# Fitting a nanobody to NblA

The nanobody in these exercises covers a mostly helical surface of NblA, a phycobilisome degradation protein from cyanobacteria. The site mixes methionine, leucine and aromatic side chains with glutamines, an arginine and a short loop.

Target sequence: MKPSQVIFPKFPVKQIAKRIIHMRQITRIDQQLFMSALLAKASLSLEEQTLVQEIYDGLNRGLIRVVE

Starting nanobody: QVQLQESGGGLVQAGGSLRLSCAASGRTGSIILSGWFRQAPGKEREFVAAIIKALDLTYDADSVKGRFAISRDNAKNTVYLQMNSLKPEDTAVYYCAALEMRIIGGRPNVNNYWGQGTQVTVSS

Predicted complex (target, then binder):
Amino acid sequence: MKPSQVIFPKFPVKQIAKRIIHMRQITRIDQQLFMSALLAKASLSLEEQTLVQEIYDGLNRGLIRVVE
Amino acid sequence: QVQLQESGGGLVQAGGSLRLSCAASGRTGSIILSGWFRQAPGKEREFVAAIIKALDLTYDADSVKGRFAISRDNAKNTVYLQMNSLKPEDTAVYYCAALEMRIIGGRPNVNNYWGQGTQVTVSS
Repeated sequence: MKPSQVIFPKFPVKQIAKRIIHMRQITRIDQQLFMSALLAKASLSLEEQTLVQEIYDGLNRGLIRVVE
Repeated sequence: QVQLQESGGGLVQAGGSLRLSCAASGRTGSIILSGWFRQAPGKEREFVAAIIKALDLTYDADSVKGRFAISRDNAKNTVYLQMNSLKPEDTAVYYCAALEMRIIGGRPNVNNYWGQGTQVTVSS
């Protein structure tokens, strides 16, 4: 077994959000990373804020599917 | 602006239960995501649970899965964290956080807010 947890890369909100929008689905892991990152950030860029709106609207309208 | 106030913390024996409350005031209708974090002495702040307003979609961290449940009461603008089967490892300051989204001048404006924290101490 290799020691694989020396450093975990921080996953940028933008990359997570773009994957969710592109795939039109949000996984349980995506939810954890996205929700925790959004709540923890002191501020969001204009692009990040647009992505949050797109994901929230997509979930609200049923255009983004919640998957495992 | 949004204000968050946690309550319900305290001292409890291992195996016991507590319910934390996070009361929101101000522009509460603009909140789209609420959650709980915790920070134990000497450790980094840790995500615990979150709820997305649109679908009441919830997520719990693996360390608390099956033991904690997040919920909300729209009428009271309050989010709850029900904590069951408490362990000494759950000892921490618990913080409520919320994400607000408004449309201002045709553009999204997204901000986060934090409460002051409430102490939970689980004795063995």

All structures and outcomes here are computed predictions, not measurements. Each mutant is made from the best design so far, called the template, and compared with it. Mutations are always in the binder, and numbering is sequential along each chain.

## 1. Gly35→Ser

Would you agree that the Gly35→Ser mutant binds better than the template?

No, it is predicted to bind worse. Glycine and serine at this CDR1 position both only graze target Leu39. Elsewhere, binder Ile103 and Pro108 gain contacts, while framework residues Phe37 and Phe47 lose target Ser36, which may be the costlier change.

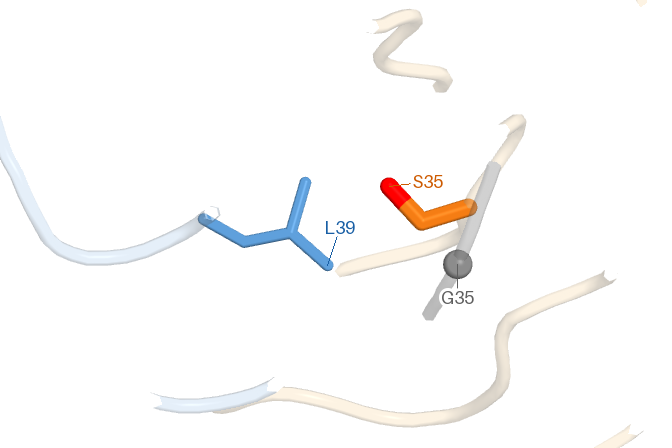
Gly35→Ser beside target Leu39, with the old residue gray, the new one orange and the target blue. Here and below, any dashes link polar atoms that lie close in one sampled model; the text counts only contacts that most of the models share.

## 2. Ile32→Val

If the binder carried Ile32→Val, would its binding get stronger?

No, it is expected to weaken. Both side chains rest against target Tyr56 from CDR1. Valine is one carbon smaller, so it may cover the aromatic ring less fully.

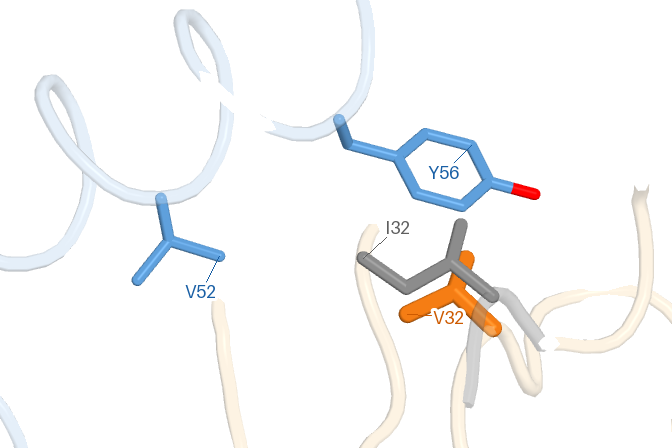
Ile32→Val with target Val52 and Tyr56.

## 3. Ala54→Gly

How does the Ala54→Gly mutant compare with the template?

It probably matches the template in predicted binding. Alanine in CDR2 touches target Tyr56 and Asn60, whereas glycine makes no lasting contact. New contacts may compensate: binder Lys53 forms a backbone hydrogen bond to target Tyr56, and binder Glu44 meets target Ile7. The template keeps alanine.

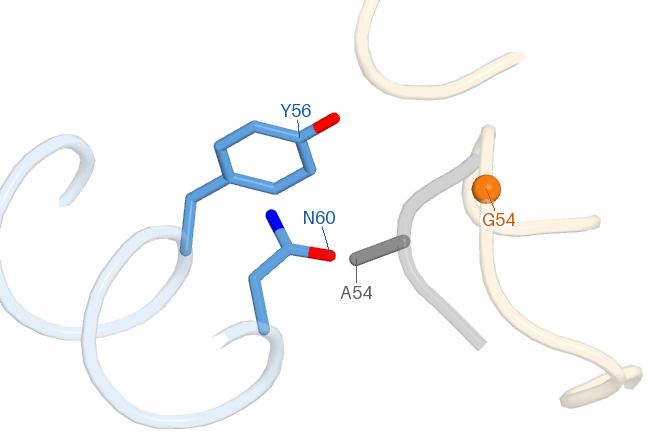
Ala54→Gly with target Tyr56 and Asn60.

## 4. Thr58→Asp

How does Thr58→Asp alter recognition of the target?

Predicted recognition is essentially unchanged. This CDR2 threonine only brushes target Gln31, and aspartate has no stable partner, so the charge probably lies too far out to matter. Binder Ile52 loses target Tyr56 without evident cost. Threonine stays.

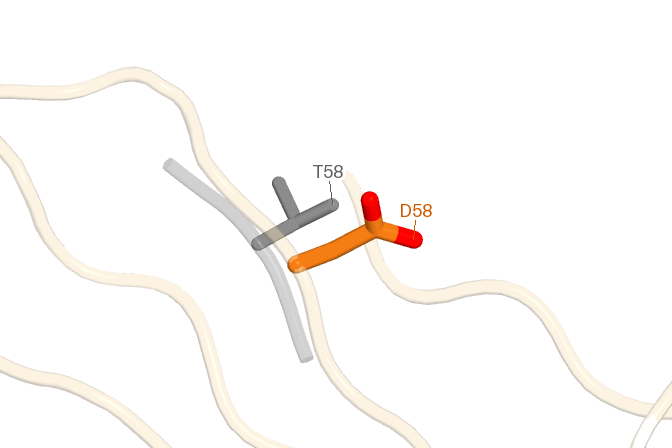
Thr58→Asp, with no target residue near enough to draw.

## 5. Val110→Ile

Is it fair to call the Val110→Ile mutant a better binder than the template?

Yes, it is predicted to bind better, and it becomes the template. Both CDR3 residues nestle against target Leu44, Gln49 and Val52 and make a backbone hydrogen bond to Gln49. Isoleucine keeps valine's branching and adds a carbon, which plausibly fills this largely nonpolar patch more completely.

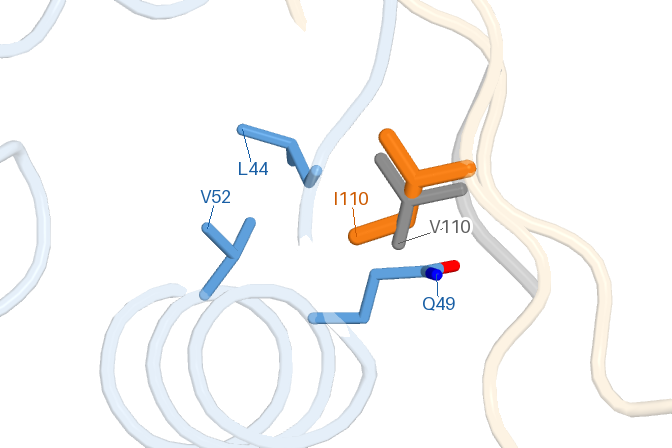
Val110→Ile among target Leu44, Gln49 and Val52.

## 6. Ile110→Pro

Would Ile110→Pro strengthen the binder's hold?

No, predicted binding weakens greatly. The mutant cannot be placed reliably on the target, so its contacts are unknown. Proline lacks a backbone NH and restricts the chain's shape, which could disrupt both isoleucine's hydrogen bond to target Gln49 and its fit against Leu44 and Val52.

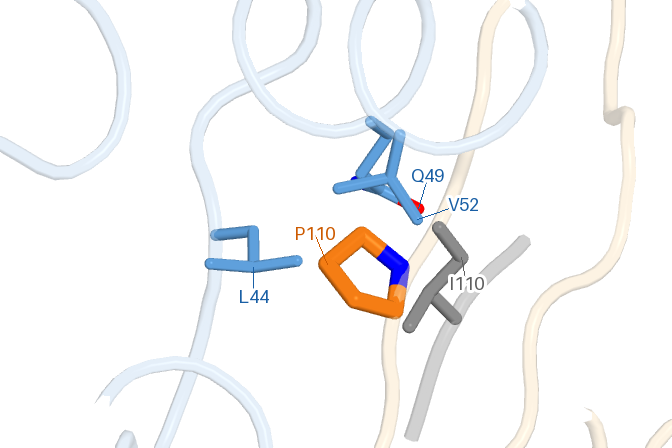
Ile110→Pro laid onto the template's pose, with target Leu44, Gln49 and Val52.

## 7. Met101→Gln

How would you rate Met101→Gln against the template?

It is predicted to fall far short. Methionine in CDR3 lies against target Gln53 and Tyr56, while the mutant has no dependable binding arrangement. Glutamine has similar reach but ends in a polar amide, suggesting that length alone is not enough here.

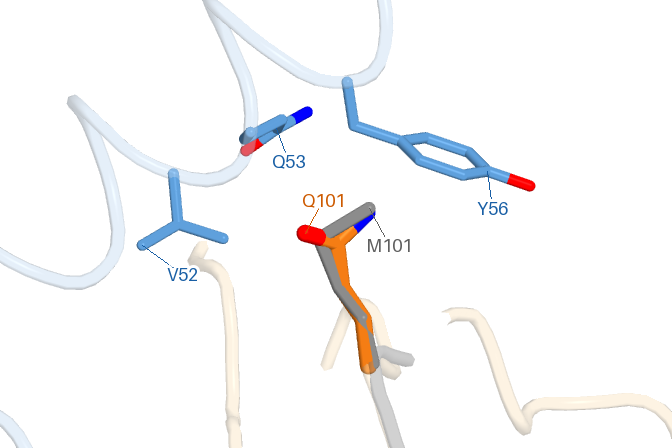
Met101→Gln with target Val52, Gln53 and Tyr56.

## 8. Met101→His

What does Met101→His do to recognition?

Modelled recognition worsens sharply. Again the binder's placement is too uncertain to read contacts from. Histidine is stiffer and more polar than methionine, and the two substitutions together suggest that target Gln53 and Tyr56 suit a flexible, nonpolar neighbour.

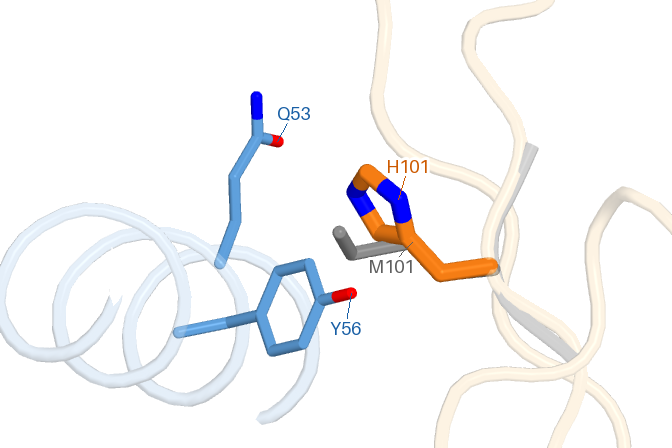
Met101→His with target Gln53 and Tyr56.

## 9. Asn112→Asp

Would you accept the claim that Asn112→Asp makes a better binder?

No, it is predicted to bind far worse. Asparagine in CDR3 hydrogen-bonds to the backbone of target Leu39 and Lys41, and the mutant yields no trustworthy complex. Aspartate has nearly the same shape but no side-chain hydrogen to donate, and its negative charge would probably sit poorly beside backbone carbonyls.

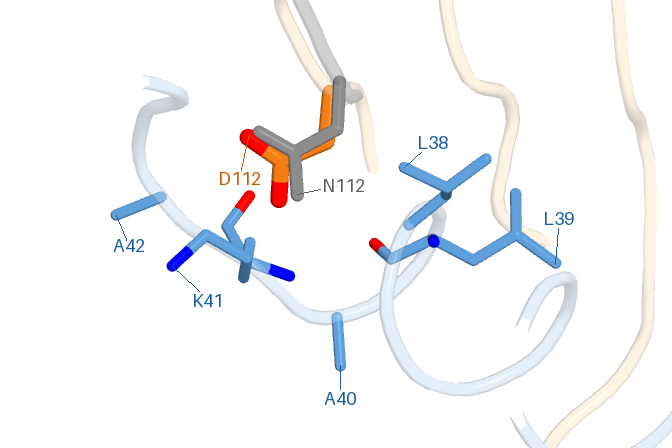
Asn112→Asp laid onto the template's pose, with target Leu38 through Ala42.

## 10. Ile32→Met

With Ile32→Met, would binding become tighter?

No, it is expected to become much weaker. Isoleucine leans on target Tyr56, but with methionine the binder has no clear placement. Since both are nonpolar, isoleucine's compact, branched shape may be what matters.

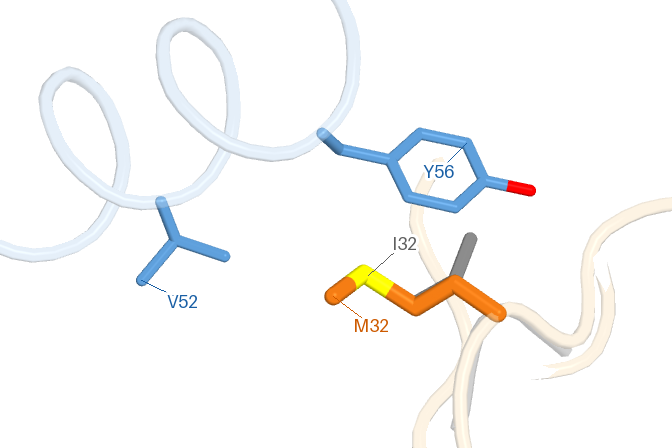
Ile32→Met near target Val52 and Tyr56.

## 11. Ser34→Arg

How does Ser34→Arg fare against the template?

It probably underperforms in predicted binding. The CDR1 serine lightly touches target Leu39, while arginine finds no consistent partner, although binder Phe37 gains target Val6. A bulky, charged group may be hard to accommodate here, but the contacts give no clear explanation.

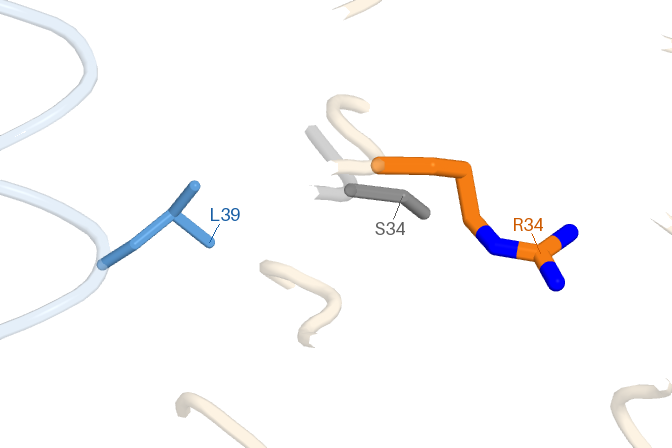
Ser34→Arg near target Leu39.

## 12. Ile32→Gly

How does recognition respond to Ile32→Gly?

Predicted recognition worsens. Without a side chain, the position scarcely reaches target Tyr56. Binder Ala54 also loses that ring, and binder Tyr59 loses target Arg28 and its hydrogen bond to target Gln32. A new contact between binder Pro108 and target Leu46 apparently cannot compensate. Neither smaller nor longer replacements have equalled isoleucine.

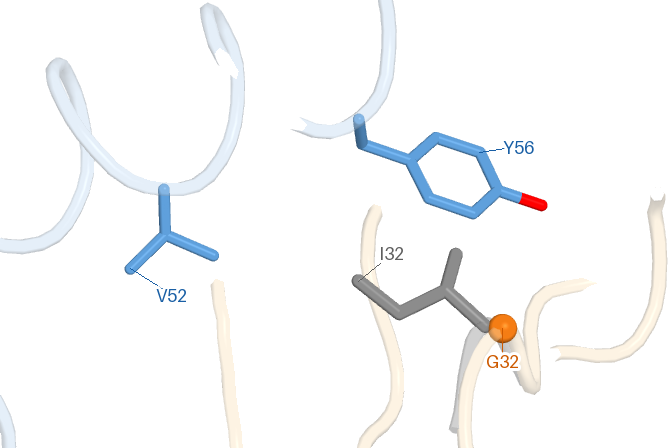
Ile32→Gly beside target Val52 and Tyr56.

## 13. Leu99→Ala

Would you agree that Leu99→Ala improves on the template?

Yes, predicted binding improves, and the mutation joins Ile110 in the template. Alanine in CDR3 still touches target Leu38, as leucine did. Binder Phe37, Leu57 and Asn112 gain packing against target Ala40, Met35 and Leu39, respectively. The smaller side chain may let the two surfaces settle closer together.

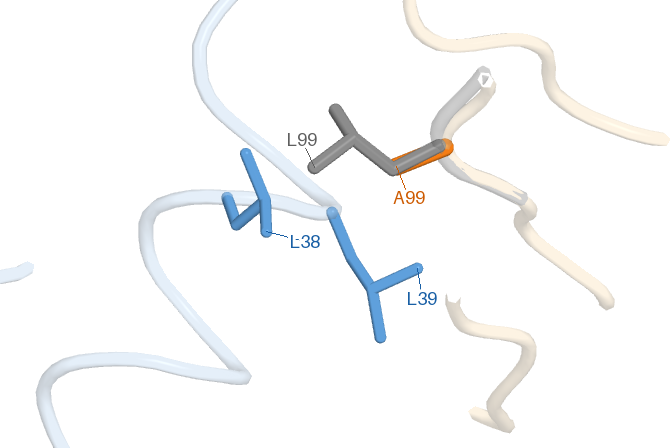
Leu99→Ala with target Leu38 and Leu39.

## 14. Tyr59→Phe

If the binder carried Tyr59→Phe, would it hold the target more firmly?

No, computed binding is far weaker. This CDR2 tyrosine contacts target Arg28, Gln32 and Met35 and hydrogen-bonds to Gln32. Phenylalanine touches Gln31 and Met35 without that bond, and binder Leu57 loses those same two residues. Only a hydroxyl has been removed, so it probably anchors the ring and helps position the loop.

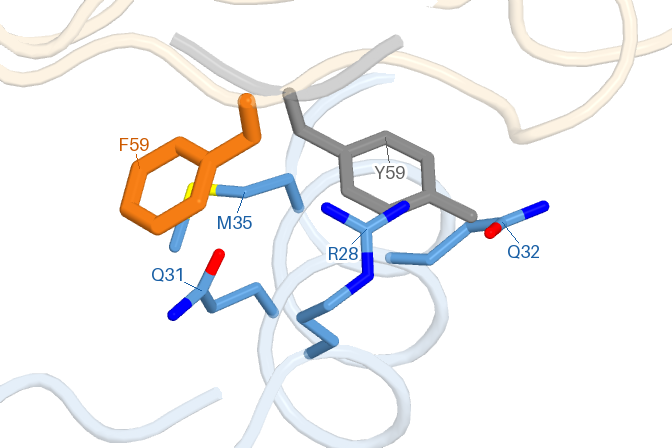
Tyr59→Phe with target Arg28, Gln31, Gln32 and Met35.

## 15. Ile52→Met

Where does the Ile52→Met mutant stand relative to the template?

It is predicted to outperform the template, and is carried forward. Methionine in CDR2 keeps isoleucine's contacts with target Met35 and Tyr56 and adds Phe34. Binder Lys53 gains target Tyr56, while binder Tyr59 loses target Met35. The longer, flexible side chain seems to reach further into this hydrophobic patch.

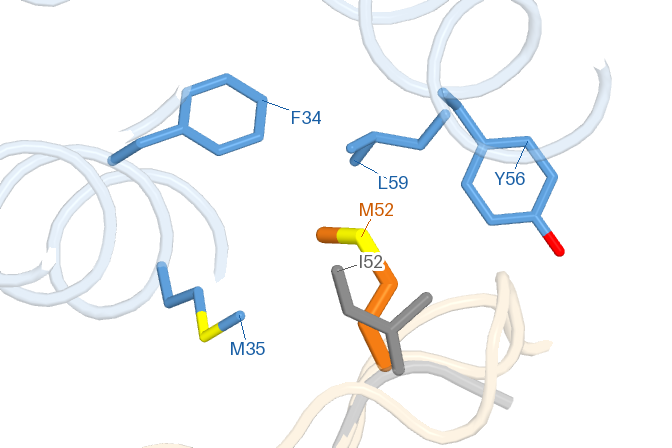
Ile52→Met among target Phe34, Met35, Tyr56 and Leu59.

## 16. Leu33→Tyr

How does Leu33→Tyr change the way the binder recognises NblA?

Modelled recognition becomes much poorer. Leucine in CDR1 fits against target Met35, Leu38 and Leu39, whereas tyrosine trades Leu39 for Tyr56. Despite some gains elsewhere, binder Phe47, Met52 and Lys53 lose target Met35, Phe34 and Tyr56, respectively. The large ring probably crowds a closely fitted region.

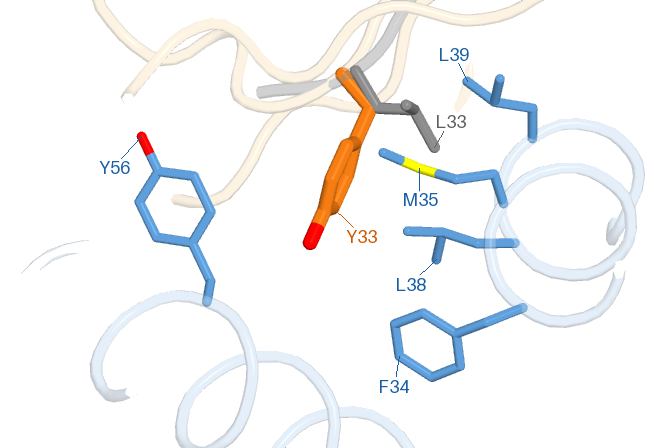
Leu33→Tyr with target Phe34, Met35, Leu38, Leu39 and Tyr56.

## 17. Leu57→Phe

Is the Leu57→Phe mutant a better binder than the template?

No, it is predicted to bind worse. Either CDR2 residue touches target Gln31, Met35 and Val66, so the cost may be indirect. Binder Met52 exchanges target Phe34 for Leu59, and binder Lys53 loses target Tyr56, as though the ring nudges the loop aside.

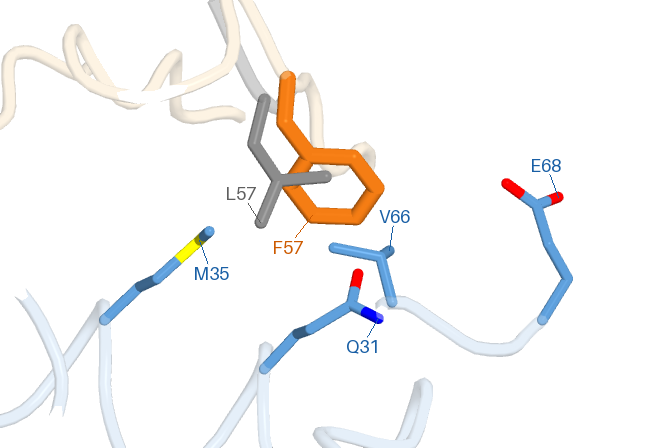
Leu57→Phe with target Gln31, Met35, Val66 and Glu68.

## 18. Leu33→Phe

Would Leu33→Phe make binding stronger?

No, it is expected to weaken greatly. Phenylalanine keeps target Leu38 but swaps Met35 and Leu39 for Phe34 and Tyr56. Binder Phe47 and Leu57 also lose target Met35. Because tyrosine fares similarly, the likely problem is the ring's bulk and shape, with or without a hydroxyl.

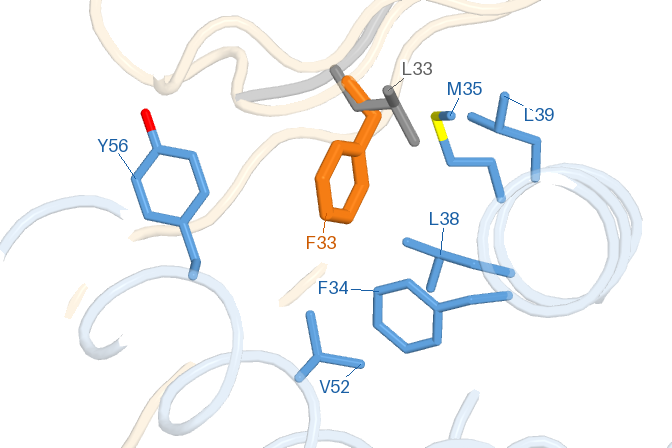
Leu33→Phe among target Phe34, Met35, Leu38, Leu39, Val52 and Tyr56.

## 19. Leu57→Arg

How does Leu57→Arg measure up to the template?

It is predicted to underperform by a wide margin. Arginine retains target Val66 but gives up Gln31 and Met35. As with phenylalanine here, binder Met52 loses target Phe34 and binder Lys53 loses target Tyr56. Placing a charge where leucine supplied nonpolar packing may explain the larger penalty.

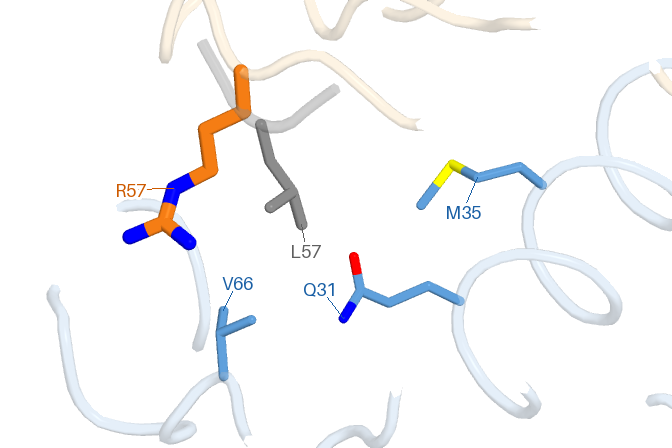
Leu57→Arg with target Gln31, Met35 and Val66.

## What NblA wants from a binder

The best design combines Val110→Ile, Leu99→Ala and Ile52→Met. It is predicted to bind far better than the starting nanobody, and its interface is modelled with confidence.

Final sequence: QVQLQESGGGLVQAGGSLRLSCAASGRTGSIILSGWFRQAPGKEREFVAAIMKALDLTYDADSVKGRFAISRDNAKNTVYLQMNSLKPEDTAVYYCAAAEMRIIGGRPNINNYWGQGTQVTVSS

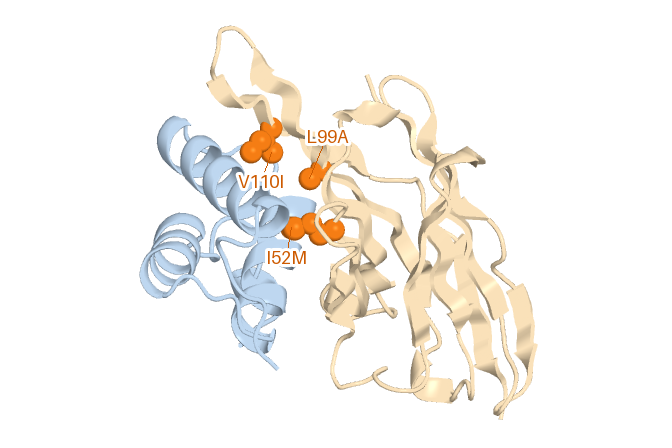
The final complex, with NblA pale blue, the nanobody pale orange and its changed side chains, Met52, Ala99 and Ile110, as orange spheres.

The predictions favor closely sized nonpolar side chains over the target's hydrophobic patch. Binder Leu33 covers target Met35, Leu38 and Leu39, binder Met52 reaches target Phe34, and binder Leu57 spans target Gln31, Met35 and Val66. Target Tyr56 is best served by the binder's branched Ile32 and flexible Met101. The preferred size depends on the position: the larger isoleucine suits binder position 110, against target Leu44 and Val52, while the smaller alanine suits position 99. Framework residues Phe37 and Phe47 also lie in the interface, though no mutant tests them directly.

The predictions also favor keeping the hydrogen bonds around this patch, from binder Tyr59 to target Gln32, from binder Asn112 to the target backbone at Leu39, and from the backbone of binder Ile110 to target Gln49.

In the binder, they disfavor aromatic rings at 33 and 57, arginine at 34 and 57, serine at 35, polar replacements at 101, proline at 110 and aspartate at 112. Glycine at 54 and aspartate at 58 are tolerated, but bring no predicted gain.